# Substitutions in a nanobody directed at an MntA family antitoxin

A phenylalanine projecting from a helix marked the site studied here, on a *Lysinibacillus* MntA family adenylyltransferase antitoxin from a type VII toxin-antitoxin system. The binder was a 114-residue nanobody. All structures and binding effects were computed, and would need confirmation by experiment.

Target sequence: MQRNWQKVVVEKLATAVKPAFVIVFGYYARGSAREDSDLDIAYFADKPLSSYERFLLAGEIAQACNVDIDLVDMKTVDTVFAAQIFSSGMVIDR

Starting nanobody: QVQLVETGGGLVQPGGSLRLSCTASGFNFSVFKMTWYRQAPGKQRELVAVISGIRGSTNYTDSVRGRFTISRDNTKNMVYLQMNSLKPEDTAVYYCNVRGSESWGQGTQVTVSS

The predicted pose of the binder on its target:
Amino acid sequence: MQRNWQKVVVEKLATAVKPAFVIVFGYYARGSAREDSDLDIAYFADKPLSSYERFLLAGEIAQACNVDIDLVDMKTVDTVFAAQIFSSGMVIDR
Amino acid sequence: QVQLVETGGGLVQPGGSLRLSCTASGFNFSVFKMTWYRQAPGKQRELVAVISGIRGSTNYTDSVRGRFTISRDNTKNMVYLQMNSLKPEDTAVYYCNVRGSESWGQGTQVTVSS
């Protein structure tokens, strides 16, 4: 796992989509991540990405951070999932 | 484009073995988690095994644990599923997949029959 992974995530997303905010959720947000845990990242941005473009971006972040990535566009999630992300997530870029 | 091609299926007697292969292209294979699914007629597609891209850690659904082994070769962009001690309930079309893509291959048929 890259030591400065938060900075790397923010920089990659800023370049790709210029997000209004970035949230880490799941095990990394709760401090209970294990070596094999995915790094769960949600973002909100006006710039659209196709599902394929987002898939490729997740791979770029995974390579740079040396961890498996789950990358979520907040505009594509339902209200229940959005609420879970906001309630348990940690904002790393505003 | 993500492309996934499954091979290695066939007809085998109970207790037999098969090795499935999946060739992947169109993405940076080594950093992505790869998964085998299977789908029997009239059933939902179900997860069978998963292998992490970064750490290479593996996990399995309970019904195949100890009988199936997932592995990968990042130099060849291939994922494998070694299936031992096959049972009639393992009969299905097997698919490999990569999380986040919307692409599926044709799958490979495994039939376990006496």

Residues were numbered sequentially along each chain, without an antibody numbering scheme. The target's helical surface presented Tyr52, Phe55, Gly59 and Gln63, and neighboring loops supplied the acidic Glu35, Asp36, Asp38 and Asp68. The nanobody's CDR1, CDR3 and N-terminus met the helical surface, while CDR2 faced the loops. Each candidate carried one substitution in the parent, the best design up to that point.

## Val31Glu

Val31 in CDR1 packed against the target's Gly59, Ala62 and Gln63. The Val31Glu variant showed reduced predicted binding and was set aside. It could not be placed reliably on the target, perhaps because a longer, charged side chain fitted poorly against this largely nonpolar patch.

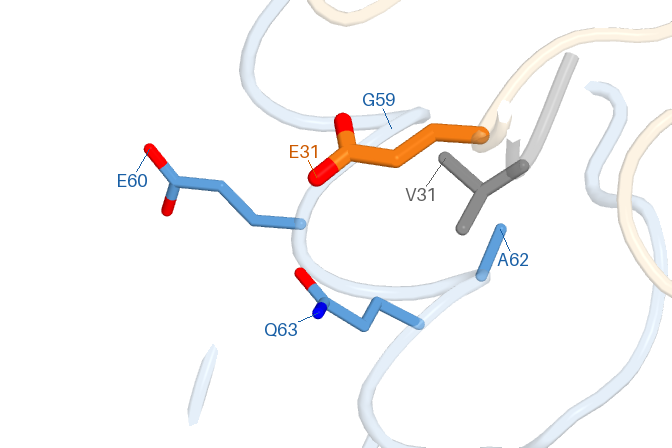
Val31Glu near the target's Gly59, Ala62 and Gln63, with the old side chain in gray, the new one in orange and target residues in blue. These views use one predicted model apiece and draw its polar contacts as dashes; the text goes by what most predictions agree on, which may be fewer bonds.

## Ser52Ala

Ser52 in CDR2 hydrogen-bonded to the target's Asp68. The predicted binding outlook for Ser52Ala was neutral, and the parent was kept. Alanine only grazed Asp68, while the binder's Glu102 gained packing against the target's Ser51. The serine's hydrogen bond appeared dispensable.

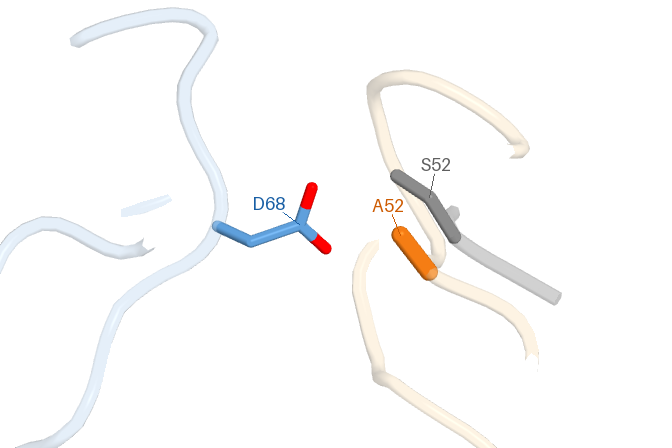
Ser52Ala beside the target's Asp68.

## Phe32Ser

Phe32 in CDR1 rested on the target's Phe55 and Gly59. The Phe32Ser variant's predicted affinity fell below the parent's, so serine was not adopted. No dependable binding arrangement emerged. Glycine leaves room on a helix for a flat ring, and serine was probably too small to cover that space.

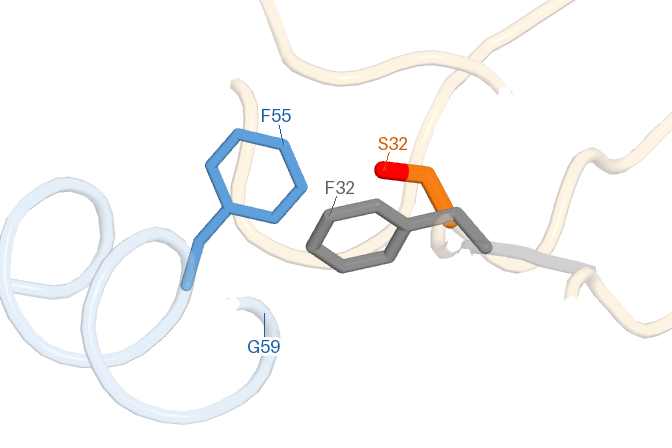
Phe32Ser with the target's Phe55 and Gly59.

## Gly100Leu

Gly100 in CDR3 lightly touched the target's Ser51 and Phe55. Carrying Gly100Leu, the binder was predicted to underperform the parent by a wide margin, and the candidate was dropped. Its position on the target became uncertain. The loop may have lacked room for a side chain, or needed a backbone shape favored by glycine.

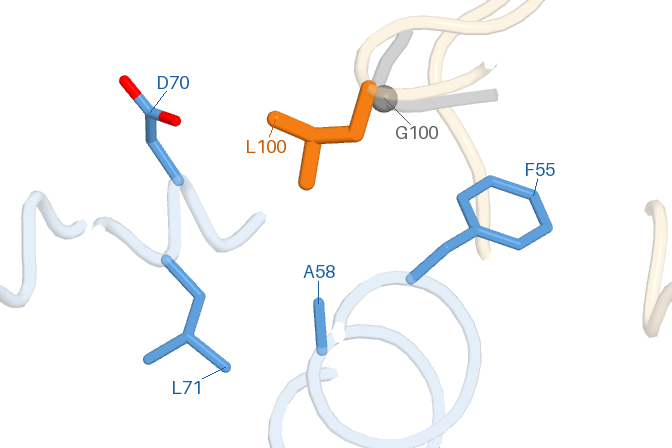
Gly100Leu near the target's Phe55, Ala58, Asp70 and Leu71.

## Glu102Asp

Glu102 in CDR3 formed a hydrogen bond with the target's Ser51. The binder bearing Glu102Asp performed like the parent in the predictions and did not replace it. The shorter aspartate scarcely reached Ser51, suggesting that this bond contributed little.

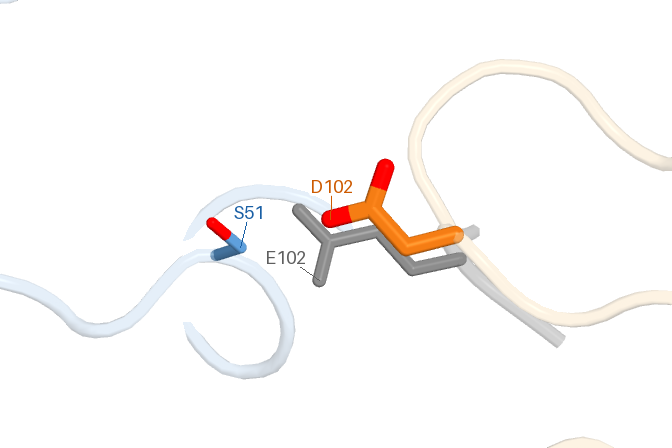
Glu102Asp beside the target's Ser51.

## Ser101Ile

Ser101 in CDR3 lay against the target's Phe55. Versus the parent, Ser101Ile was predicted to be the stronger binder, and it became the new parent. Isoleucine packed on both Tyr52 and Phe55 of the target. Covering the two rings with a hydrophobic side chain apparently outweighed the loss of two hydrogen bonds, from the binder's Ser52 to Asp68 and from its Glu102 to Ser51.

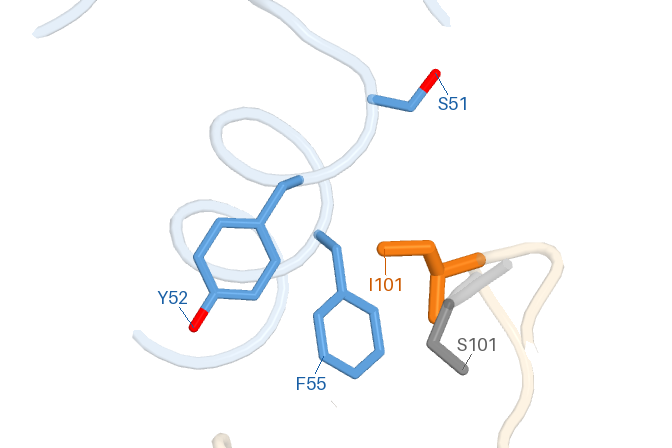
Ser101Ile with the target's Ser51, Tyr52 and Phe55.

## Phe32Ile

The binder's Phe32 still spanned the target's Phe55 and Gly59. The Phe32Ile variant showed weaker computed binding and was discarded. Isoleucine held Phe55 but lost Gly59. New hydrogen bonds from the binder's Gln1 backbone and Asn28, to the target's Tyr52 and Gln63 respectively, did not compensate. Hydrophobicity without the ring's shape seemed insufficient.

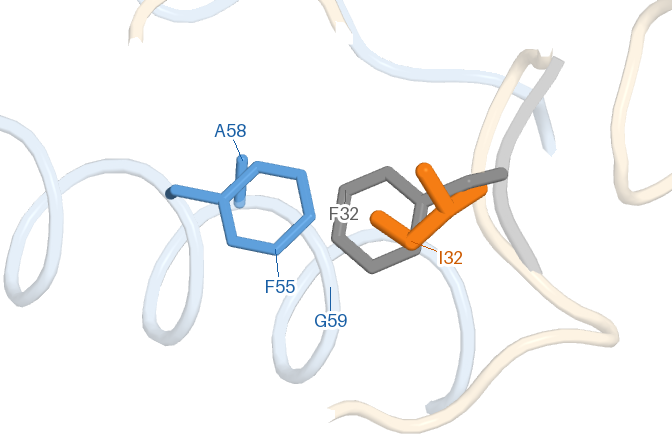
Phe32Ile near the target's Phe55, Ala58 and Gly59.

## Gly26Ile

The backbone of Gly26 in CDR1 hydrogen-bonded to the target's Tyr52. The predicted outlook for Gly26Ile was strongly negative, and glycine was retained. Isoleucine packed on the target's Phe55, but the Tyr52 bond disappeared and the binder's Val2 and Phe27 both lost Phe55. Although CDR2 gained contacts with the target's Asp36, Ala62 and Asp68, the added bulk probably disrupted more valuable packing.

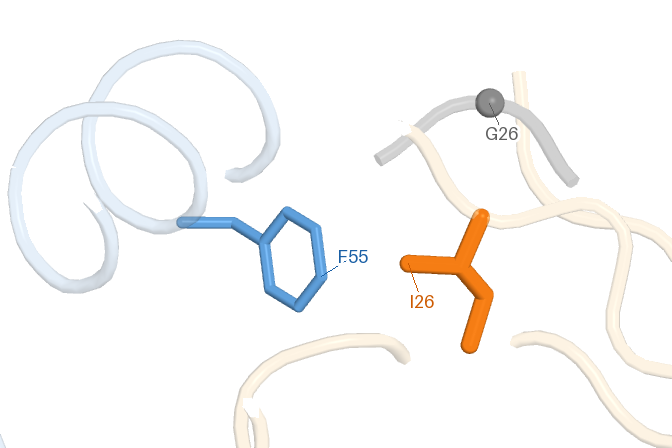
Gly26Ile beside the target's Phe55.

## Arg99Asn

Arg99 in CDR3 formed a salt bridge with the target's Asp38. The Arg99Asn variant's predicted affinity rose above the parent's, and the substitution was carried forward alongside Ser101Ile. Asparagine gave up the salt bridge and only brushed the target's Phe55 and Ile69. These contacts did not explain the gain.

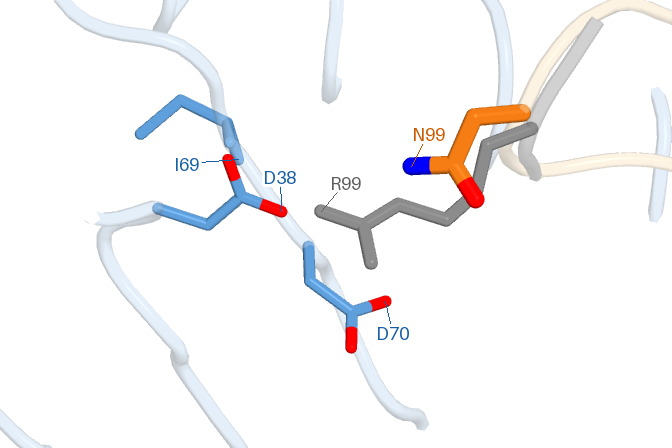
Arg99Asn near the target's Asp38, Ile69 and Asp70.

## Gly100Ala

The binder's Gly100 now made only slight contact with the target's Phe55. With Gly100Ala, the binder was predicted to fall far short of the parent, which stayed in place. Alanine found no stable contact, and the binder's Val2 lost the target's Tyr52, although Ser52 and the Arg55 backbone in CDR2 gained hydrogen bonds to the target's Asp68. Even a methyl group seemed enough to disturb the fit.

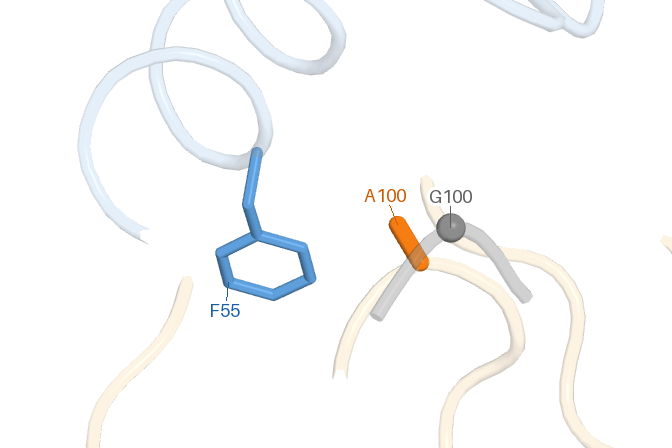
Gly100Ala beside the target's Phe55.

## Val31Ile

Val31 of the current parent packed on the target's Gly59 and Gln63. The binder bearing Val31Ile greatly underperformed the parent in the predictions and was rejected. As with glutamate, no reliable placement was found. Isoleucine adds just one carbon and no charge, so limited space was a plausible explanation for both results.

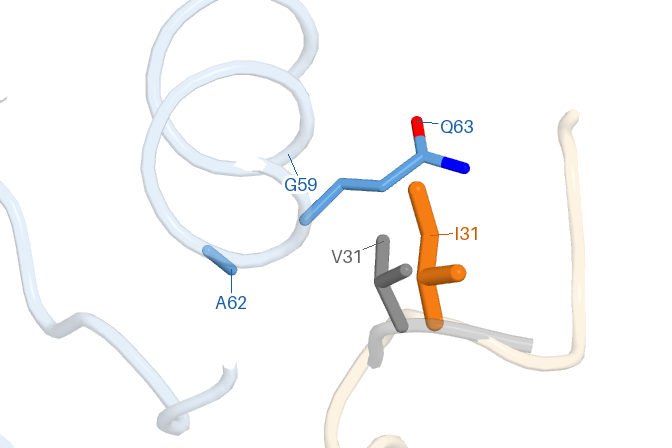
Val31Ile near the target's Gly59, Ala62 and Gln63.

## Phe32Tyr

The ring of the binder's Phe32 contacted the target's Phe55 and Gly59 through packing alone. Relative to the parent, Phe32Tyr was expected to bind more strongly, and it took over as parent. Tyrosine preserved that packing and added hydrogen bonds to the backbone of both residues. Its hydroxyl probably anchored a ring that already fitted the helix.

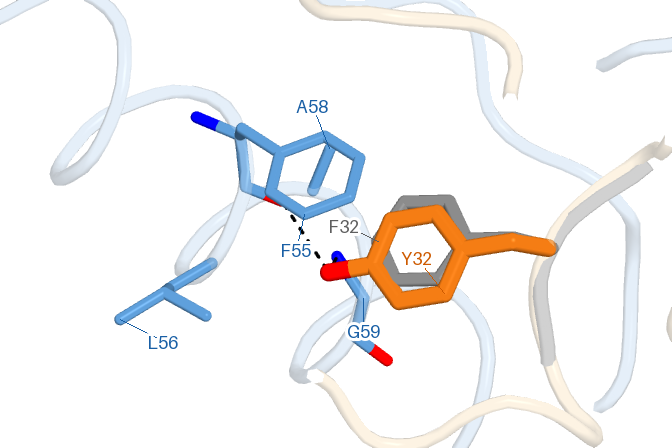
Phe32Tyr with the target's Phe55, Leu56, Ala58 and Gly59.

## Ile101Ser

Ile101 in CDR3 covered the target's Tyr52 and Phe55. The Ile101Ser variant, which restored the original residue, showed reduced predicted binding, so isoleucine stayed. Serine contacted Phe55 but not Tyr52, and the binder's Glu102 regained its hydrogen bond to the target's Ser51. The reversal supported the inference that hydrophobic packing was worth more than that bond.

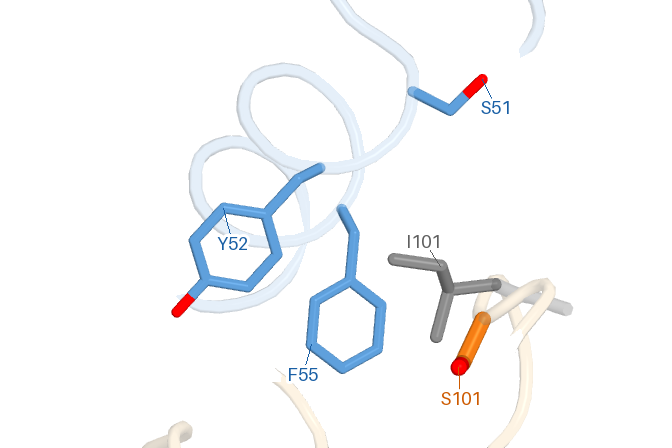
Ile101Ser with the target's Ser51, Tyr52 and Phe55.

## Tyr32Arg

The binder's Tyr32 packed on the target's Phe55 and Gly59 and hydrogen-bonded to their backbone. The computed binding outlook for Tyr32Arg was negative, and the parent was unchanged. Arginine kept both interactions with Phe55 but neither with Gly59. The binder's Asn28 gained a hydrogen bond to the target's Gln63, and its Val31 packed on Ala62, yet a flexible donor appeared to be a poor replacement for the ring.

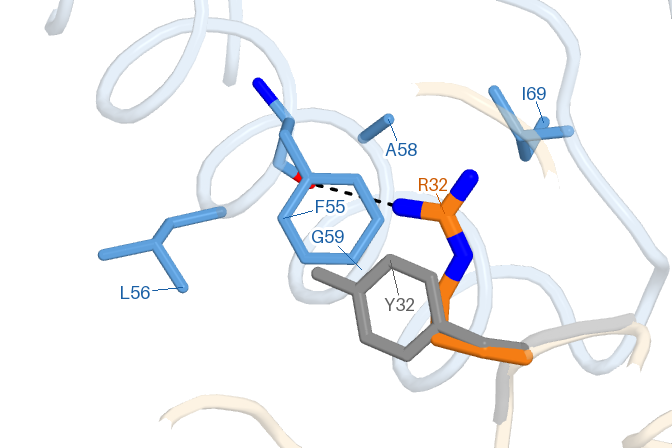
Tyr32Arg near the target's Phe55, Leu56, Ala58, Gly59 and Ile69.

## Ile101Asp

The binder's Ile101 again lay across the target's Tyr52 and Phe55. The Ile101Asp variant's predicted affinity dropped below the parent's, and it was not pursued. Aspartate packed only on Phe55, although the binder's Gln1 backbone gained a hydrogen bond to the target's Tyr52. Like serine, it was probably too small and polar to cover both rings.

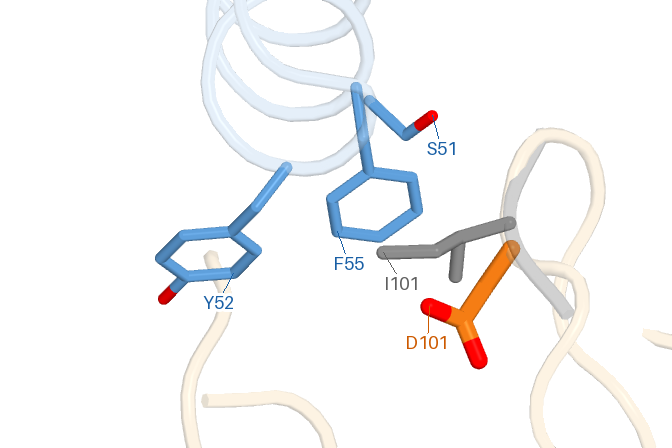
Ile101Asp with the target's Ser51, Tyr52 and Phe55.

## Gly100Lys

Gly100 in CDR3 sat in marginal contact with the target's Phe55. Carrying Gly100Lys, the binder was predicted to do far worse than the parent, and glycine remained. Lysine packed on the target's Asp70 and formed a salt bridge with it. As with alanine, however, the binder's Val2 lost the target's Tyr52 while CDR2 gained hydrogen bonds to Asp68. Leucine, alanine and lysine together pointed to a need for glycine's small size or backbone freedom.

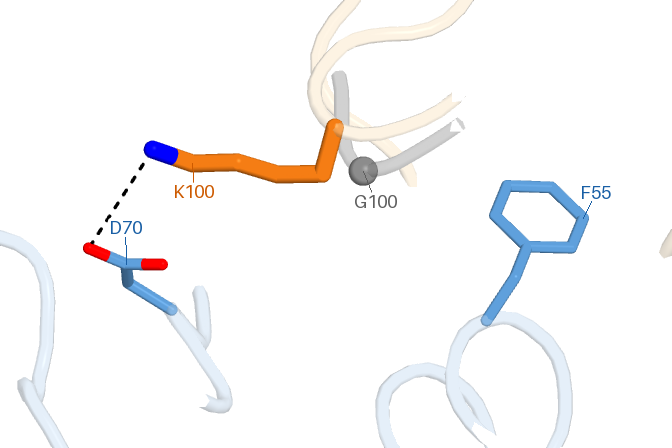
Gly100Lys near the target's Phe55 and Asp70.

## Ser52Lys

Ser52 in CDR2 by now only skimmed the target's Asp68. The binder bearing Ser52Lys matched the parent in predicted binding and was not taken forward. Lysine reached the target's acidic loops, forming a salt bridge with Asp38, hydrogen-bonding to the Asp36 backbone and packing on Asp68. The binder's Arg55 backbone also bonded to Asp68. The cost of stripping water from charged groups may have offset these additions.

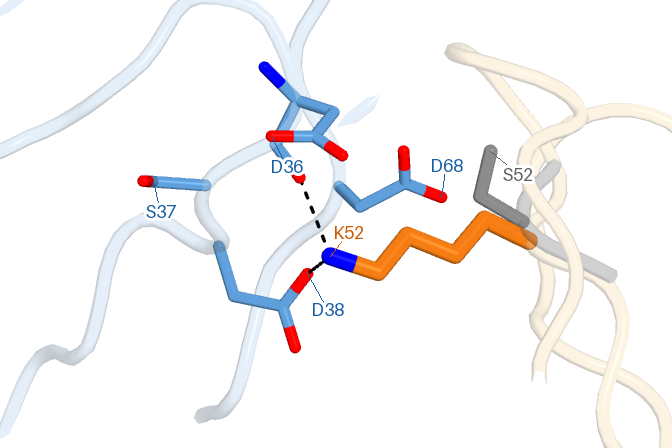
Ser52Lys with the target's Asp36, Ser37, Asp38 and Asp68.

## Tyr32His

Tyr32 in CDR1 engaged the target's Phe55 and Gly59 through both ring and hydroxyl. Versus the parent, Tyr32His was predicted to be the weaker binder, so tyrosine was kept. Histidine retained only the Phe55 packing. The binder's Val2 lost the target's Tyr52 and Phe55, and its Gly26 lost the bond to Tyr52, while CDR2 gained contacts with Asp36 and Asp68. The smaller, more polar ring probably could not keep the binder seated in the same way.

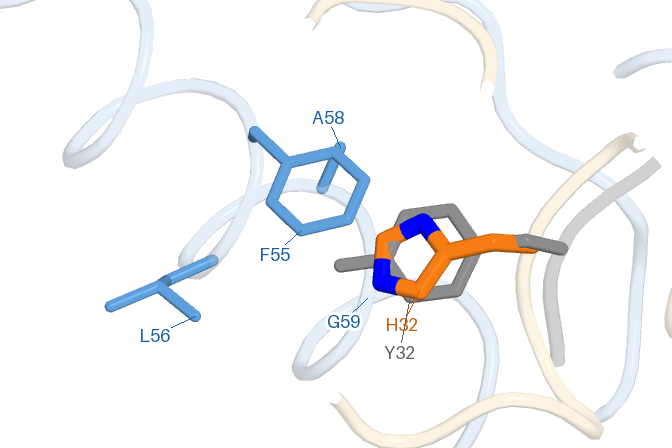
Tyr32His with the target's Phe55, Leu56, Ala58 and Gly59.

## The design combining Phe32Tyr, Arg99Asn and Ser101Ile

The best design carried these three substitutions. It was predicted to bind far better than the starting nanobody, and its interface was modelled with confidence.

Final nanobody: QVQLVETGGGLVQPGGSLRLSCTASGFNFSVYKMTWYRQAPGKQRELVAVISGIRGSTNYTDSVRGRFTISRDNTKNMVYLQMNSLKPEDTAVYYCNVNGIESWGQGTQVTVSS

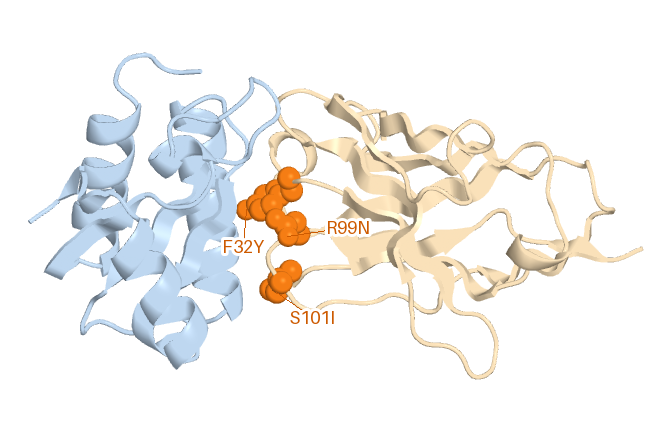
The final complex, with the target in pale blue, the binder in pale orange and the side chains that differ from the start as orange spheres.

## What the predictions favored

The modelled interface centered on the target's Phe55, surrounded by the binder's Val2, Phe27, Tyr32, Val98 and Ile101. The predictions favored a hydrophobic side chain at binder position 101, large enough to reach the target's Tyr52 as well. At position 32 they favored a six-membered aromatic ring over Gly59, preferably tyrosine with its bonds to the helix backbone. Compact valine was preferred at position 31, as was glycine at positions 26 and 100.

The target's loops were engaged by salt bridges from the binder's Lys33 to Asp38 and from its Arg55 to Glu35, and by its Gly53 and Ile54 around Asp68, though none of these positions was varied. Additional charge pairing brought no predicted benefit: binder position 52 tolerated alanine and lysine alike, and position 99 favored asparagine over a salt-bridging arginine.

The predictions argued against added bulk at binder positions 26, 31 and 100, small polar residues at 101, and trading packing on the target's helix for polar contacts elsewhere.